# Questions to Ask of a Nanobody Against EngB

The target is the probable GTP-binding protein EngB, possibly one domain of it.

Target sequence: MTATKATSDQPLFGRPWIFIRGVPSMKFLPPEGPLEIAFAGRSNVGKSSLINALVGQKGLARTSNTPGRTQELNYFVPEGYSGEGDDLPPMALVDMPGYGYAKAPKDHVDAWTKLVFDYLRGRATLKRVYLLIDSRHGIKANDEDVLTLLDKAAMSYQIVLTKTDKIKEAGVPRLIEETLEKIRKRPAAYPFVLSTSSEKDKGLKELRAAICETVGHFG

Starting nanobody: QVQLVESGGGSVQAGGSLRLSCAASGRTSGIYVVAWFRQAPGKERENVAVISWSSGSTYYAESVKGRFTISRDNAKNTVYLQMNSLKPEDTAVYYCAALVLSTDGGGGLTTSTYWGQGTQVTVSS

Folding the sequences together gives this model.
């Protein structure tokens, strides 16, 4: 039955997830254990909504309503694991601080850059960054700066086009082609893009599958 | 839905050539990009070559530039990977994958990725 959007095909995302830690600098990182993936994107790209839809929970990922706040990595794991010995969660999800605030003070931009680059270079268990791009704008200059950081860190990333319901269907092929062209020569870019609309619950099955493939199995 | 079937793998001596095929069937009208990936034992899967269905643009990993050529045959819905000057380091399972645009009845196009089952390439010294 093709109309059923069953999250049971990825059981990892069908169970409760919890917030475990905000990480303002590398010294506060949880011990390396499970493989992890991270989400990045401009402020207001819909990152929190996508994360919440991905795990099937309302209100789990919350961004500050005050742009320019203290920059933190927010760690989430599936519930039900002690985090010790052989009882590690199967993966972690990291919500990176948003970027590209219109009036962000220079010191906030510098703090973002330092935290993120240190994380990308230094976290051995991080497997891929999913970089969210608002379909209405495509990749912008601030995004290109972040792609360059990812490439310099040799950190694999995959583009996720968000809010595809907000553009005309006839424009989607062009957006995808333009996006692929911008990443084609980038050494850390995964060659395929994902497209999503969390408001219309589209593309989440594909995103969950991509994440599970990236972190693999612990069996 | 799209099905991809690779063929043309096998064993060859270093310096030799092989041509891999990726035959697409099903709802192929939505194919936008086809890529070849490879995975050697104990390594992560890596992209080898990409071809854009709409523009015909190609991309090659640095390790295969000048030796591998990706191409397509529109009449057969088939993508090829011509592999020349093969090296033992090219030994891997080769997969084709396609990025497909589709709708699922709720409005707006989405992307899906389809993978073939893989074909073994072995290059002996």
């Amino acid at each position: 039955m093709t109309a059923t959007k069953a999250t049971s095909d990825q059981p990892l995302f069908g169970r409760p997830w919890i917030f475990i830690r905000g990480v303002p600098s590398m010294k506060f990182l949880p011990p390396e254990g499970p493989l992890e993936i991270a989400f990045a994107g401009r402020s207001n790209v819909g990152k929190s909504s996508l994360i919440n839809a991905l795990v099937g929970q309302k209100g789990l990922a919350r961004t500050s309503n005050t742009p320019g706040r203290t920059q933190e990595l927010n760690y989430f794991v599936p519930e039900g694991y002690s985090g010790e010995g052989d009882d590690l969660p199967p993966m972690a999800l990291v919500d990176m601080p948003g970027y590209g605030y219109a009036k962000a003070p220079k010191d906030h931009v510098d703090a973002w850059t330092k935290l993120v680059f240190d994380y990308l270079r230094g976290r051995a268990t991080l497997k891929r960054v999913y970089l969210l791009i608002d379909s209405r704008h495509g990749i912008k200059a601030n995004d290109e700066d972040v792609l360059t950081l990812l490439d310099k860190a040799a950190m694999s990333y995959q583009i996720v086009l968000t809010k595809t319901d907000k553009i005309k269907e006839a424009g989607v092929p062009r957006l995808i082609e333009e996006t692929l062209e911008k990443i084609r020569k980038r050494p850390a870019a995964y060659p395929f893009v994902l497209s999503t609309s969390s408001e219309k619950d589209k593309g989440l099955k594909e995103l969950r599958a991509a994440i599970c493939e990236t972190v693999g199995h612990f069996g | 839905q799209v099905q991809l079937v690779e063929s043309g793998g096998g064993s060859v001596q270093a310096g030799g050539s092989l041509r891999l095929s990726c035959a697409a069937s099903g709802r192929t009208s939505g194919i936008y990009v086809v890529a070849w990936f490879r995975q050697a034992p104990g390594k992560e899967r890596e992209n080898v070559a990409v071809i854009s269905w709409s523009s015909g643009s190609t991309y090659y990993a640095e390790s295969v530039k000048g030796r591998f050529t990706i191409s397509r045959d529109n009449a057969k819905n088939t993508v090829y990977l011509q592999m020349n000057s093969l090296k033992p380091e090219d030994t891997a399972v080769y997969y084709c994958a396609a990025l497909v645009l589709s709708t699922d009845g709720g409005g707006g196009l989405t992307t899906s990725t389809y993978w073939g089952q893989g074909t073994q390439v072995t290059v002996s010294s």

Everything said here about structure and binding comes from computation, not measurement: these are plausible predictions that nobody has yet verified.

## A98F

Q: Number each chain straight through from its first residue, and take the starting nanobody as the parent sequence. A98 sits in CDR3, where its small side chain only grazes target F192. The substitution A98F puts a large aromatic ring there. Describe the binding consequence.

A: Decline, and a large one in the predictions. The model no longer settles on a trustworthy placement for the mutant, so there are no new contacts to read. A likely reason is size: the ring may need more room than this spot offers. The parent sequence stays as it is.

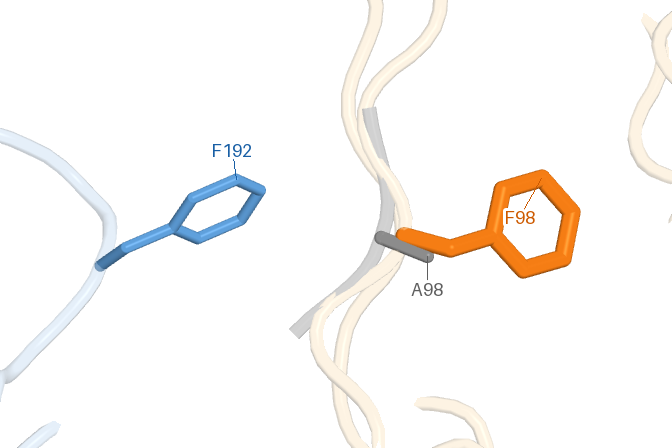
A98F beside target F192, laid onto the earlier design's pose, with the old side chain in gray, the new one in orange and the target in blue. The close-ups each come from a single predicted structure, whose polar contacts are dashed; some don't hold up in repeat predictions, and the text doesn't count them.

## A97W + L109S

Q: Two CDR3 positions change together. A97 rests against target F192, while L109 lies against target E169, V172 and P173. A97W brings in a bulky aromatic, and L109S swaps a greasy side chain for a small polar one. True or false: this pair would cost the binder some of its binding to the target?

A: True; much of the predicted binding is lost. Again the model finds no dependable pose. Tryptophan may be too big for its place, and serine gives up hydrophobic surface, but the mutant cannot say which substitution matters more. The parent sequence is unchanged.

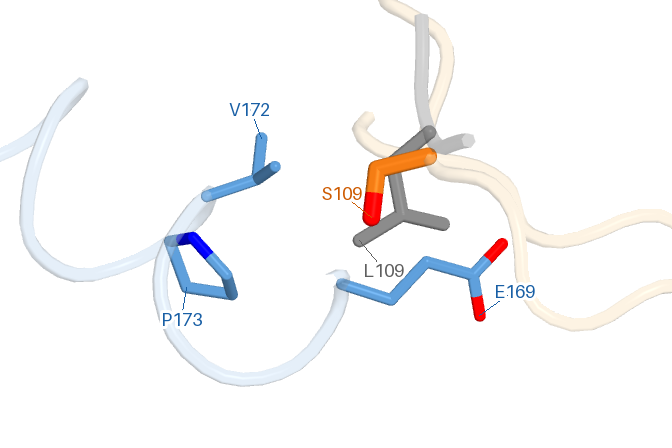
L109S near target E169, V172 and P173, laid onto the earlier design's pose.

## A35W

Q: A35, in CDR1, is another small residue set against target F192. Claim: the A35W mutant is a better binder than the parent sequence. Agree or disagree?

A: Disagree; it is predicted to bind far worse. No reliable arrangement of the mutant on the target emerges. The plainest inference is size once more: an aromatic partner for F192 sounds attractive, but tryptophan is much larger than alanine and may not fit here. The parent sequence carries on.

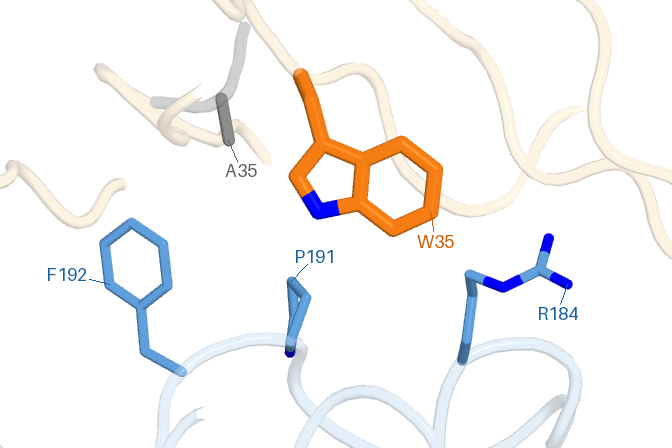
A35W with target R184, P191 and F192.

## L101F

Q: L101 in CDR3 presses against target P173 and I176. L101F keeps the position hydrophobic but makes it larger and aromatic. Does the substitution favour binding or disfavour it?

A: It disfavours binding, strongly, by the model's estimate. Yet F101 still meets P173 and I176 and adds V172, and the binder's S52 gains a hydrogen bond to target E177. The visible loss is the contact between the binder's Y32 and target I176. These contacts do not explain so large a drop. The parent sequence remains.

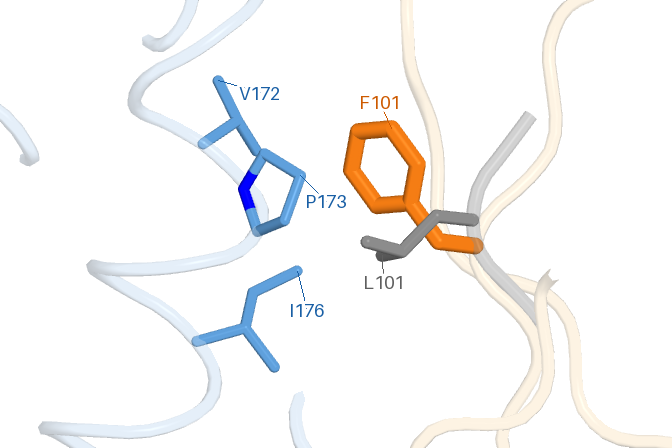
L101F with target V172, P173 and I176.

## T113I

Q: T113, near the end of CDR3, touches target F192. T113I replaces a partly polar side chain with a fully hydrophobic one. Describe the binding consequence.

A: Improvement, as predicted. I113 keeps F192 and also reaches target L194, while the binder's L99 picks up contacts with target L180 and V193. Isoleucine probably suits these hydrophobic neighbours better than threonine does. The mutant becomes the new parent sequence, so I113 is carried forward.

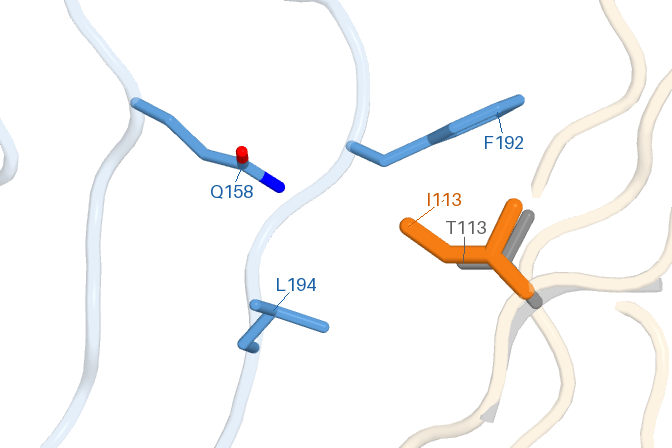
T113I with target Q158, F192 and L194.

## I113S

Q: The same position is tested again. I113 now lies against target F192 and L194, and I113S makes it small and polar. True or false: the substitution would cost the binder some of its binding to the target?

A: True; the predicted loss is large. The model has no firm placement for this mutant. Serine offers far less hydrophobic surface to F192 and L194, which is a reasonable explanation for the fall. The parent sequence keeps I113.

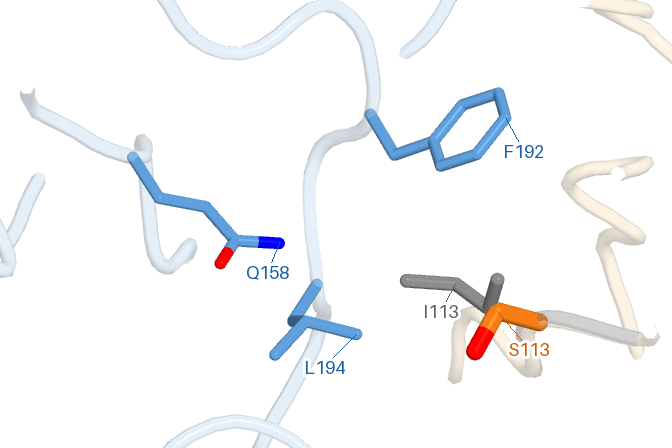
I113S near target Q158, F192 and L194, laid onto the earlier design's pose.

## L99I + T110I

Q: In CDR3, L99 sits among target L180, F192 and V193, while T110 only brushes target S195 and G203. L99I changes the shape of a hydrophobic side chain; T110I turns a polar one hydrophobic. Claim: this mutant is a better binder than the parent sequence. Agree or disagree?

A: Disagree; it is expected to bind far worse, with no pose the model can stand behind. Leucine and isoleucine are equally greasy, so if L99I is to blame, shape is the likelier issue. The pair does not separate the two effects, and the parent sequence stands.

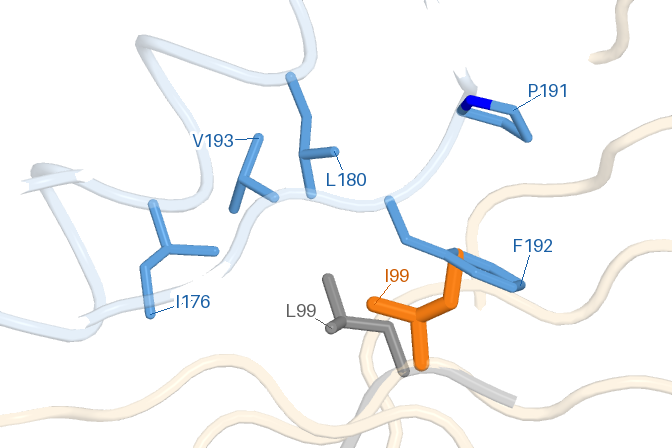
L99I near target I176, L180, P191, F192 and V193, laid onto the earlier design's pose.

## G108Y + L109Y

Q: Neighbouring CDR3 residues both become tyrosine. G108 has no side chain and makes only slight contact with target E169; L109 covers target E169, V172 and P173. Do G108Y and L109Y together favour binding or disfavour it?

A: They favour it, the model predicts. Y108 now lies against target D165, K200 and K202, and Y109 keeps all of L109's partners. In exchange, the binder's Y32 loses P173 and L99 loses V193. Tyrosine combines an aromatic face with a polar group, which may suit this mixed surface, though credit belongs to the pair. Both tyrosines enter the parent sequence.

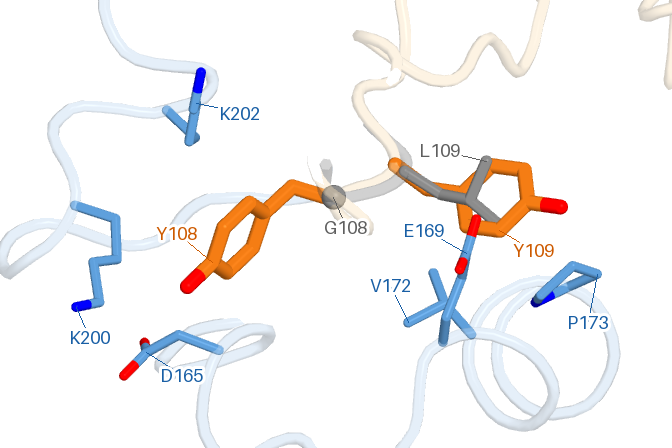
G108Y and L109Y with target D165, E169, V172, P173, K200 and K202.

## V33S + S112P

Q: V33 in CDR1 touches target L180 and F192, and S112 in CDR3 makes light contact with target E206. V33S introduces a small polar residue, S112P a rigid one without a hydroxyl. Describe the binding consequence.

A: Decline, again large in the predictions. S33 holds on to F192 but loses L180; P112 still just meets E206. Elsewhere, the binder's I113 lets go of L194 and the backbone of T111 drops its hydrogen bond to S195, despite some new contacts. Less hydrophobic surface at 33 may contribute, but S112P is not tested apart from it. The parent sequence is kept.

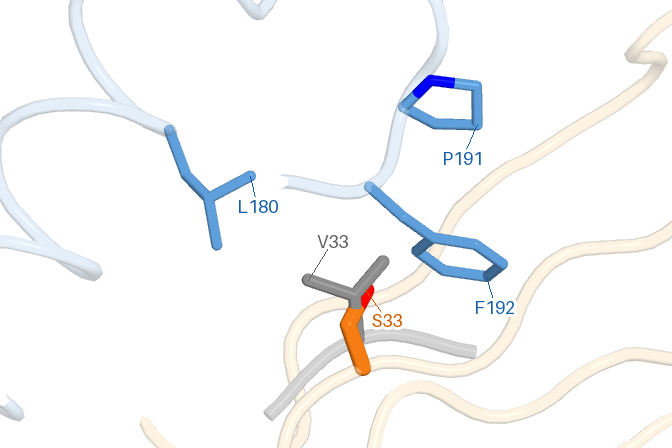
V33S with target L180, P191 and F192.

## V50P + A97G

Q: V50 in CDR2 rests on target P191, and A97 in CDR3 on target F192. V50P swaps one hydrophobic residue for a more rigid one, and A97G removes a methyl group. True or false: the pair would cost the binder some of its binding to the target?

A: False; predicted binding is retained, at about the same level. P50 still covers P191. G97 has only a faint contact with F192, but the binder's W115 now touches that residue, which may offset the loss. With no clear gain, the parent sequence keeps V50 and A97.

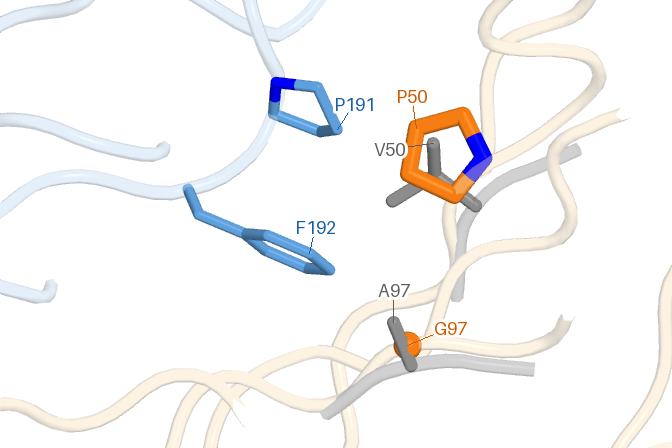
V50P and A97G with target P191 and F192.

## D104E + T111V

Q: Two CDR3 residues with polar roles change. D104 forms a salt bridge with target K202. The side chain of T111 hydrogen-bonds to the backbone of target V193 and S195 and touches L194, while its own backbone bonds to S195. Claim: the D104E + T111V mutant is a better binder than the parent sequence. Agree or disagree?

A: Disagree; it is predicted to bind worse. E104 keeps the negative charge but has no lasting contact with the target, and V111 merely lies against S195. Valine cannot make threonine's side-chain hydrogen bonds, a likely part of the cost, though the two substitutions remain entangled. The parent sequence is retained.

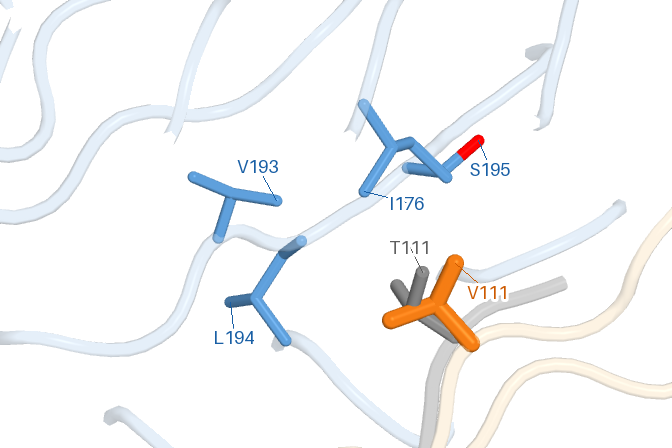
T111V with target I176, V193, L194 and S195.

## L101Y + I113S

Q: I113S returns, now with a partner. L101 touches target P173 and I176, and I113 touches F192 and L194. L101Y adds an aromatic ring with a hydroxyl. Does the pair favour binding or disfavour it?

A: Neither, it seems; the predicted level is about the same. Y101 keeps only P173, and S113 only F192. The salt bridge from D104 to K202 also goes, but the binder's Y32 gains P173, I176 and L180. Those gains may balance the losses. The parent sequence still has L101 and I113.

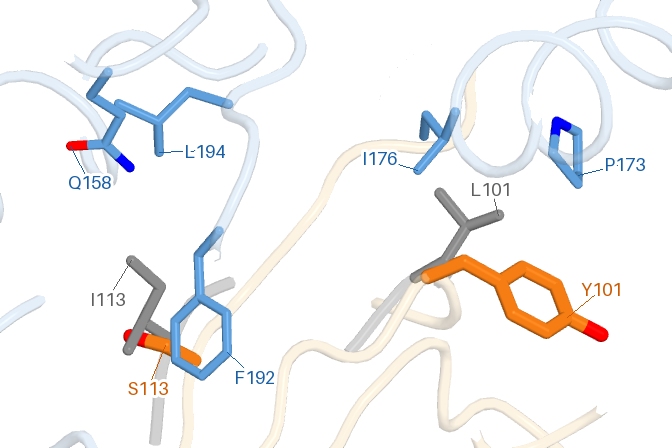
L101Y and I113S with target Q158, P173, I176, F192 and L194.

## I113T

Q: I113T restores the starting nanobody's residue, this time beside Y108 and Y109. I113 contacts target F192 and L194. Describe the binding consequence.

A: Decline, and the model makes it a large one. T113 stays against F192 but loses L194. The binder's T111 also loses L194, and its Y32 loses E177. Threonine's smaller hydrophobic surface fits the direction of the result, if not necessarily its size. I113 stays in the parent sequence.

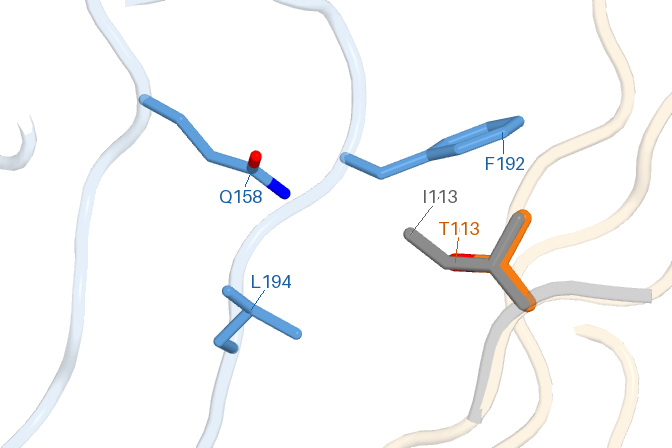
I113T with target Q158, F192 and L194.

## Y32L + T110I

Q: Y32 in CDR1 lies against target E177, and T110 in CDR3 skims target S195, K202 and G203. Y32L trades an aromatic residue for a greasy, non-aromatic one, and T110I makes its position hydrophobic. True or false: the pair would cost the binder some of its binding to the target?

A: False; it gains binding in the predictions. L32 turns to target L180, a hydrophobic match that may help. I110 still makes only light contacts, now including E206. Nearby, Y108 meets E169, and the backbone of Y109 hydrogen-bonds to E169. The gain belongs to the pair, and both substitutions join the parent sequence.

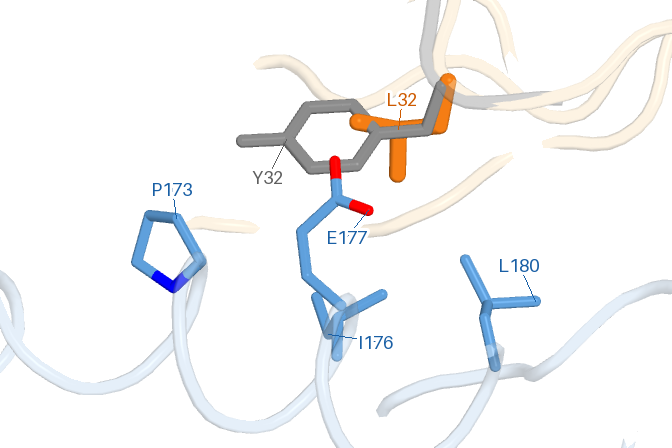
Y32L with target P173, I176, E177 and L180.

## Y109I + I110G

Q: Y109 lies against target E169, V172 and P173, with its backbone hydrogen-bonded to E169; I110 lightly meets S195, K202, G203 and E206. Y109I removes the aromatic ring, and I110G removes a whole side chain. Claim: this mutant is a better binder than the parent sequence. Agree or disagree?

A: Disagree; it is predicted to be about equal. I109 keeps the same neighbours but loses the backbone hydrogen bond, and G110 grazes only I176 and S195. Y108 gains hydrogen bonds to S195, which may compensate. The parent sequence keeps Y109 and I110.

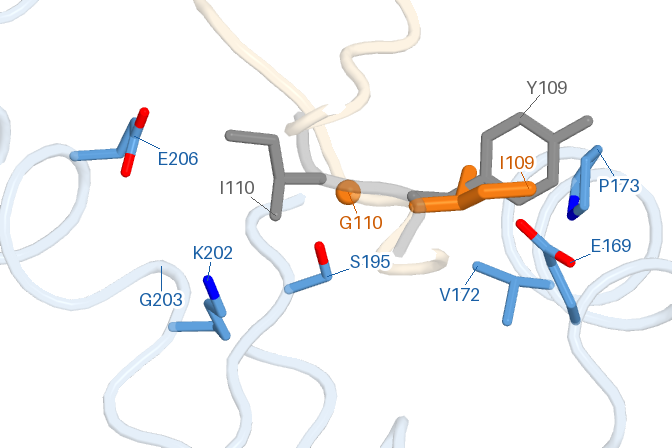
Y109I and I110G with target E169, V172, P173, S195, K202, G203 and E206.

## The Best Design

Q: Which sequence stands at the end?

A: The parent sequence from Y32L + T110I, which also carries T113I, G108Y and L109Y. It is predicted to bind far better than the starting nanobody.

Final nanobody: QVQLVESGGGSVQAGGSLRLSCAASGRTSGILVVAWFRQAPGKERENVAVISWSSGSTYYAESVKGRFTISRDNAKNTVYLQMNSLKPEDTAVYYCAALVLSTDGGGYYITSIYWGQGTQVTVSS

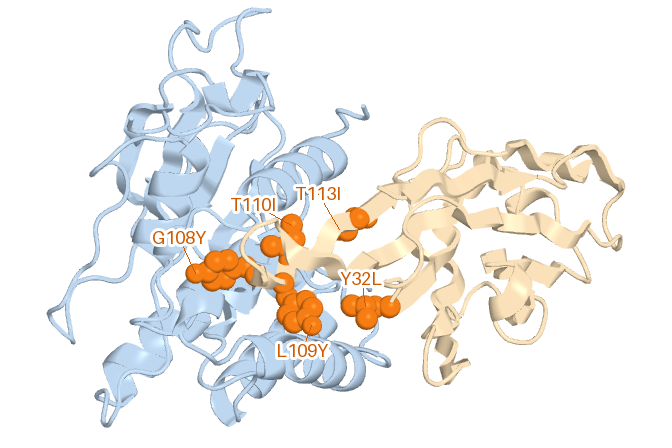
The whole final complex, with the target in pale blue, the binder in pale orange and the side chains that differ from the start as orange spheres.

## What This Target Wants from a Binder

Q: What do the predictions favor?

A: They favor a hydrophobic centre around target F192, L194 and L180. Position 113 gives the clearest lesson: isoleucine beats threonine in two backgrounds, and serine alone fails, though serine is tolerated alongside L101Y. At 35 and 98, keep alanine rather than a large aromatic; at 97, glycine is tolerated with V50P, while tryptophan fails in a pair. Leucine is the safer choice at 99 and 101, although tyrosine at 101 passes in company.

Around target E169, V172, P173 and K202, tyrosines at 108 and 109 do well together, and isoleucine can also serve at 109. Leucine at 32 looks promising beside L180, but it is tested only with T110I. Keep threonine at 111 for its hydrogen bonds and aspartate at 104 for K202, with the caution that they are altered together. The framework charges, E44 facing K127 and R45 facing E213, look complementary but are never tested.